Biochemist: Which surface does this nanobody cover? Its target is a Skermanella ribosome hibernation-promoting factor of the HPF/YfiA family.

Target sequence: MKTPLKITFKNLDPSPALKARIGEKAAKLERFCEHIVACRVVVERPHGNRQQGNLYQVTVGMTVPGGELVADGVHEDAHAALRAAFDAAVRRLEDHVRRQRLDVKRHEPASHQTT

Starting nanobody: EVQLQASGGGLVQAGGSLRLSCAASGRTFRIALMAWFRQAPGKEREFVTAINSIFEYTSYTDSVKGRFTISRDNAKNTVYLEMNSLKPEDTAVYYCATAHDIISRGGYRPEEYDYWGQGTQVTVSS

Structural biologist: Its CDR loops lie across the target's β-strands and reach a neighbouring helix, a surface mixing charged and hydrophobic side chains. All structures and binding outcomes here are computed predictions, with nothing measured. Numbering runs sequentially along each chain, without an antibody scheme.

Biochemist: What does the first trial, R27Y/F29D, do?

Structural biologist: In CDR1, Arg27 has no consistent partner, while Phe29 grazes target Gln57 and Val74. The pair is predicted to be strongly deleterious. No reliable binding arrangement emerges, and neither edit can be blamed separately.

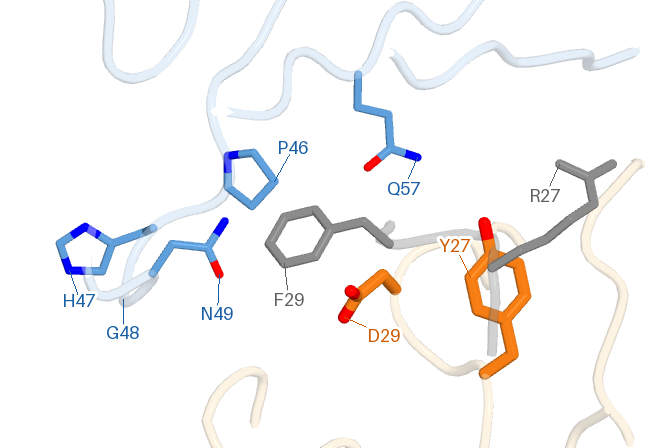
R27Y/F29D is shown near target Pro46, His47 and Gln57, with old side chains gray, new ones orange and target residues blue. Only one of the repeated predictions is pictured each time, with dashes for its possible hydrogen bonds; a bond that most other predictions lack is treated as absent in the text.

Biochemist: And G26S/R109Q?

Structural biologist: Neither Gly26 in CDR1 nor Arg109 in CDR3 touches the target consistently. The variant is a much poorer predicted binder. Its placement is uncertain, and the original contacts don't explain the loss.

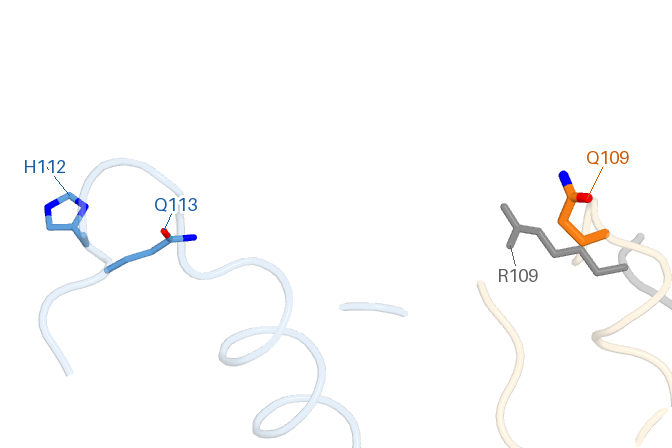
R109Q is shown with target His112 and Gln113.

Biochemist: What about R30S?

Structural biologist: CDR1's Arg30 makes a salt bridge to target Glu44 and a backbone hydrogen bond to Gln57, but sits near the target's positive Lys10. The edit is predicted to be neutral and isn't kept. Serine hydrogen-bonds to Glu44, so reduced repulsion may offset the lost salt bridge.

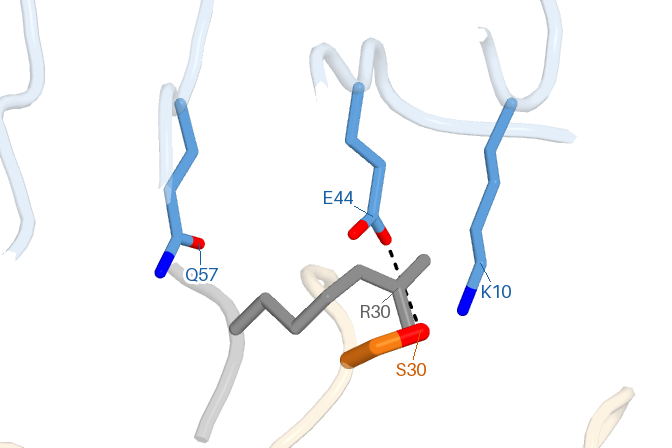
R30S is shown with target Lys10, Glu44 and Gln57.

Biochemist: And G26S alone?

Structural biologist: Binder Gly26 has no lasting contact, and this edit is also predicted to be neutral. Serine gains no partner and isn't kept. The earlier loss therefore probably comes from R109Q or the combination.

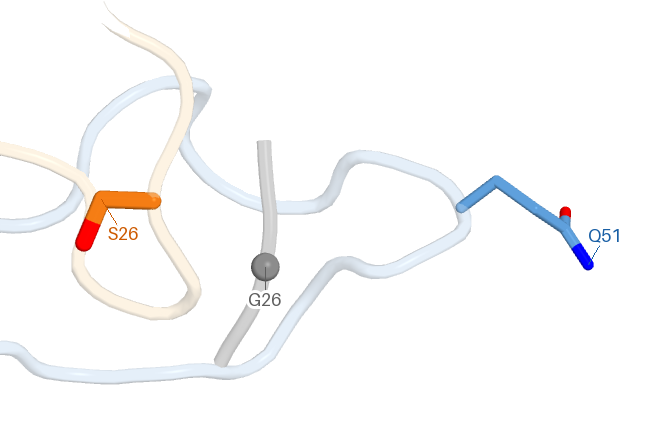
G26S is shown with target Gln51.

Biochemist: How does F29V/R109L fare?

Structural biologist: Binder Phe29 brushes target Gln57 and Val74, while binder Arg109 lacks a regular partner. Predicted binding falls sharply, with no dependable placement. Either residue might support the loops' shape, but the contacts don't say.

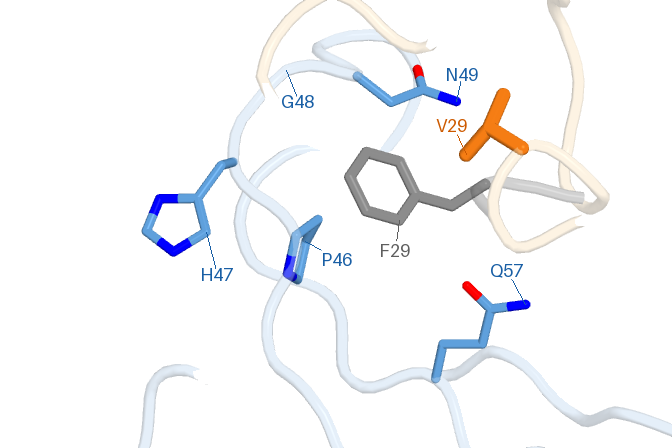
F29V is laid onto the earlier pose, near target Pro46, His47 and Gln57.

Biochemist: What happens with A32P/F55V?

Structural biologist: CDR1's Ala32 grazes target Val70, and CDR2's Phe55 rests against target Arg40, Gly61, Met62 and Glu68. This is a far poorer predicted binder. It can't be placed reliably; valine may leave the ring's space unfilled, or proline may distort CDR1.

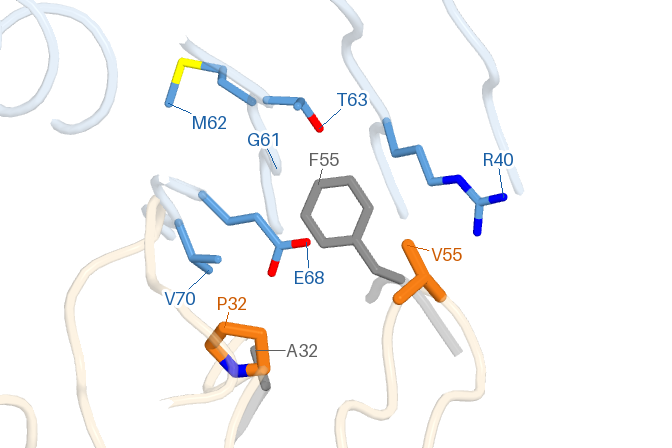
A32P/F55V is laid onto the earlier pose, with target Arg40, Gly61, Glu68 and Val70.

Biochemist: And R30S/I102F?

Structural biologist: Binder Arg30 pairs with target Glu44, and CDR3's Ile102 leans on target Val70. The pair is predicted to be beneficial and becomes the best design so far. The nanobody shifts: its Ser30 hydrogen-bonds to Glu44, its Phe29 meets target Glu44 and Leu55, and its Phe102 brushes target Glu68 and Leu69. Since R30S alone changes little, the ring probably drives the gain.

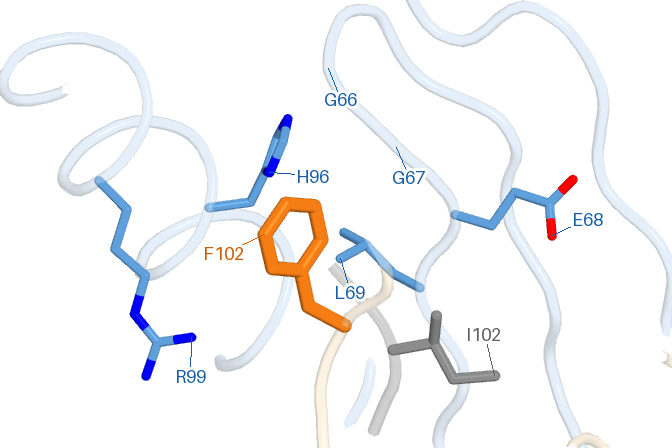
I102F is shown with target Glu68, Leu69 and His96, the old binder laid onto the new pose.

Biochemist: From there, what does F102G do?

Structural biologist: Binder Phe102 lightly touches target Glu68 and Leu69. Removing its ring is predicted to be deleterious. Glycine grazes target Glu68 and Val70, while binder Phe29 and Ser30 lose their Glu44 contacts, suggesting that the ring helps position the whole nanobody.

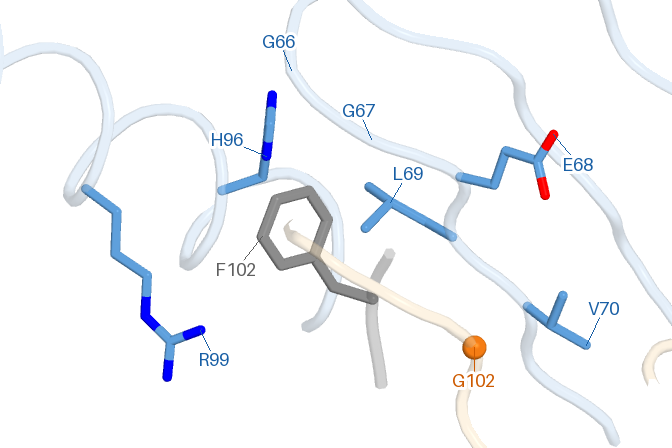
F102G is shown with target Glu68, Leu69 and Val70.

Biochemist: What about F55L/R105G?

Structural biologist: Binder Phe55 covers the patch around target Gly61, and CDR3's Arg105 skims target Gly66, Gly67, Gln100 and Pro109. The prediction is strongly deleterious, with no trustworthy placement. Leucine may fit less well than a flat ring, though the added glycine could also loosen CDR3.

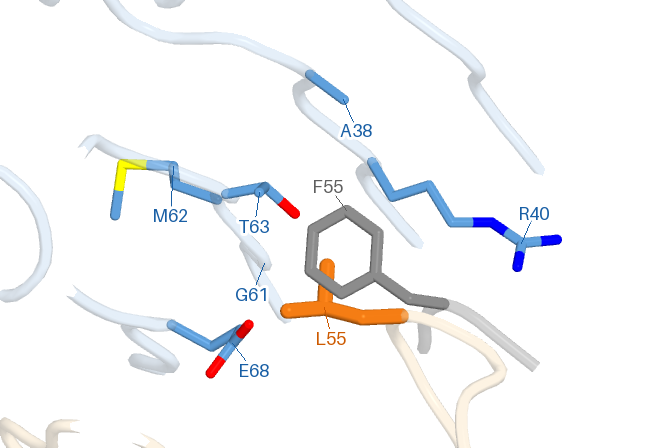
F55L is shown with target Arg40, Gly61, Met62 and Glu68.

Biochemist: And F102G/G106Y?

Structural biologist: In CDR3, Phe102 brushes target Glu68 and Leu69, while Gly106 has no stable partner. The result is a poorer predicted binder. Gly102 still grazes both residues and Tyr106 finds no lasting contact, so the new ring apparently can't replace the lost one.

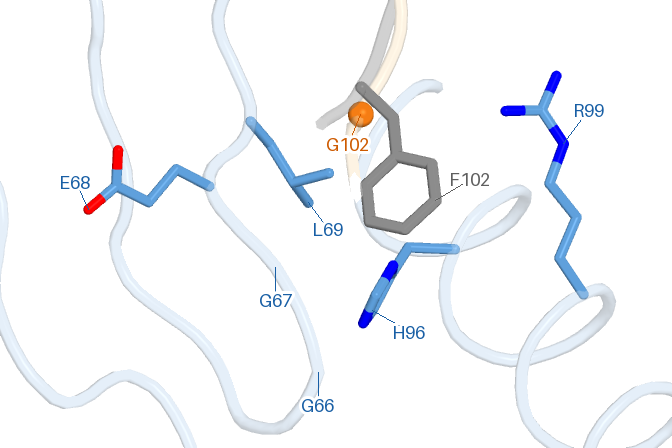
F102G is shown with target Glu68, Leu69 and His96.

Biochemist: How about H100G/Y108S?

Structural biologist: These CDR3 residues make only glancing contacts, His100 with target Val70 and Tyr108 with target His112. Together the edits are predicted to be beneficial, and both carry forward. Neither new residue touches the target consistently, but the nanobody shifts and its Ile54 settles against target Val42. Less bulk may let it seat better, though neither edit is isolated.

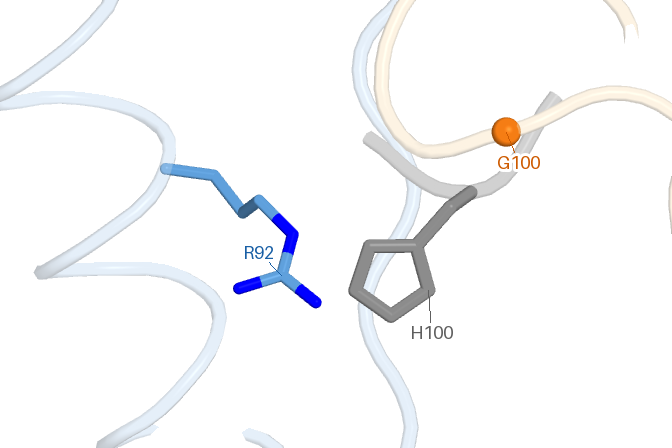
H100G is shown with target Arg92.

Biochemist: What does I103Y do?

Structural biologist: CDR3's Ile103 bonds backbone to backbone with target Glu68. The variant is a better predicted binder and becomes the best design so far. Tyrosine keeps that hydrogen bond, adds another to Glu68, and lies against Glu68 and target Val70; binder Arg105 also closes onto Glu68. A ring bearing a hydroxyl plausibly suits this partly charged, partly hydrophobic strand.

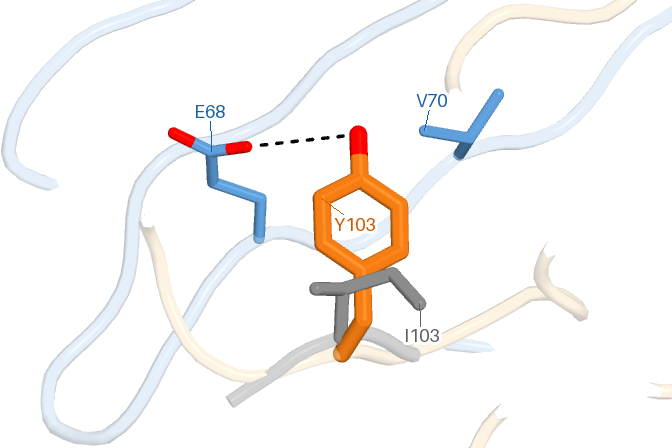
I103Y is shown with target Glu68 and Val70.

Biochemist: And I54Y/R105Y?

Structural biologist: CDR2's Ile54 contacts target Val42 and Thr59, with a backbone hydrogen bond to Arg40, while binder Arg105 forms a salt bridge with target Glu68. Predicted binding is much poorer, and the placement is unresolved. Crowding at position 54 or the lost charge pair could be responsible.

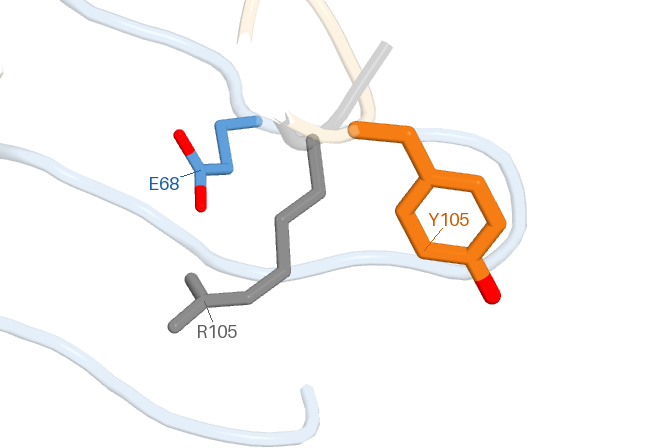
R105Y is laid onto the earlier pose, beside target Glu68.

Biochemist: What comes of S30Y/F55H?

Structural biologist: Binder Ser30 now just brushes target Glu44 and Gln57, and binder Phe55 covers target Arg40, Gly61, Met62 and Glu68. The pair is predicted to be strongly deleterious. Tyr30 reaches target Thr59, Val70 and Asp72, and binder Ile54 leans on Arg40, but His55 retains only Glu68. Uncovering that patch may outweigh the gains, though Tyr30 could itself be harmful.

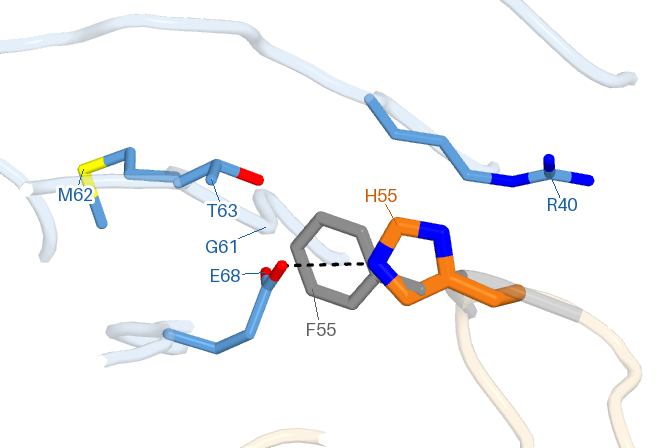
F55H is shown with target Arg40, Gly61, Met62 and Glu68.

Biochemist: And F102V?

Structural biologist: Binder Phe102 now nestles against target Gly66, Gly67, Glu68, Leu69 and His96. Valine gives a poorer predicted binder. It keeps only Leu69, probably being too short to span loop, strand and helix.

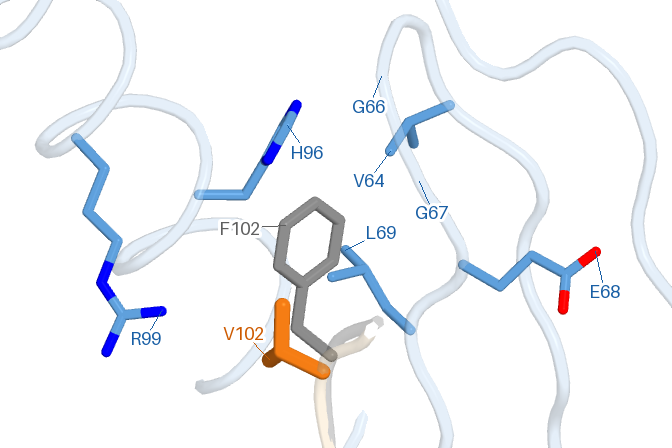
F102V is shown with target Gly66, Gly67, Leu69 and His96.

Biochemist: What about R27K/Y57R?

Structural biologist: Binder Arg27 grazes target Asp72, while CDR2's Tyr57 lies against target Glu68 and hydrogen-bonds to it. This trial is predicted to be deleterious. Lys27 has no regular partner, and Arg57 forms a salt bridge with Glu68. Charge pairing may not replace the ring's fit, though the edits aren't separated.

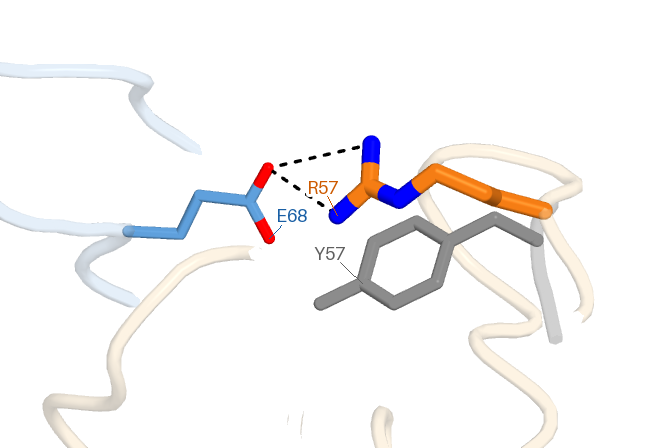
Y57R is shown with target Glu68.

Biochemist: And F29E/F102A?

Structural biologist: Binder Phe29 skims target Glu44, and binder Phe102 spans target Gly66 through Leu69, plus His96. The variant is a far poorer predicted binder, with no credible placement. Alanine probably leaves a gap, and the new glutamate may repel Glu44.

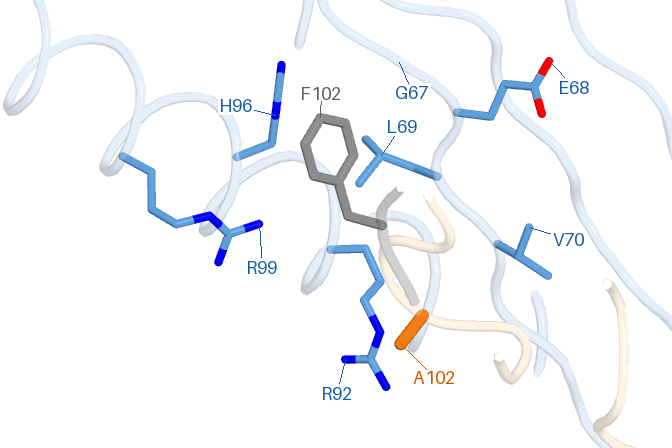
F102A is laid onto the earlier pose, with target Glu68, Leu69 and His96.

Biochemist: Which design is best overall?

Structural biologist: The one carrying R30S/H100G/I102F/I103Y/Y108S. It is a far better predicted binder than the start, though its interface is modelled with only moderate confidence.

Final sequence: EVQLQASGGGLVQAGGSLRLSCAASGRTFSIALMAWFRQAPGKEREFVTAINSIFEYTSYTDSVKGRFTISRDNAKNTVYLEMNSLKPEDTAVYYCATAGDFYSRGGSRPEEYDYWGQGTQVTVSS

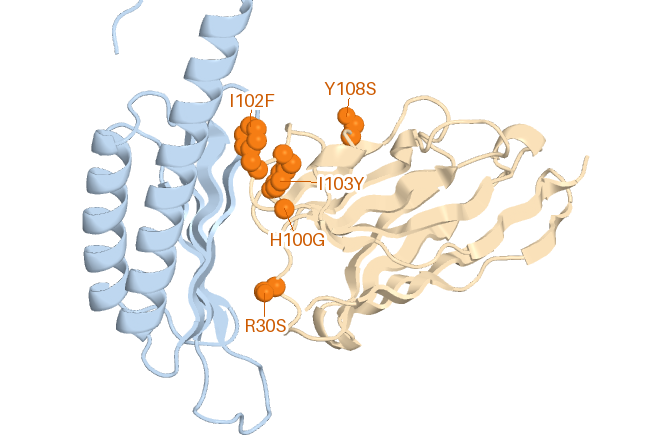
The final complex is shown with the target pale blue, the binder pale orange and side chains that differ from the start as orange spheres.

Biochemist: So what does this target want from a binder?

Structural biologist: The predictions favor a close fit around the target strand carrying Glu68 and Val70. Binder Asp101 and Tyr103 pair with its backbone, and binder Asn52, Tyr57, Tyr103 and Arg105 surround Glu68 with hydrogen bonds and a positive charge. Acidic binder residues Glu56 and Asp101 meet target Lys6 and Arg92 respectively, though no trial tests them.

The clearest preferences are for binder aromatics: phenylalanine at 102, reaching target Leu69 and His96, and tyrosine at 103. Paired edits also support keeping the binder's Phe55 over target Gly61, its hydrophobic Ile54 against target Val42, and small residues at 100 and 108.

The predictions disfavor shrinking binder position 102 and, less certainly, replacing Phe55 or Tyr57. Binder Phe29 and Arg109 also deserve caution: despite little direct contact, every variant changing either is a much poorer predicted binder.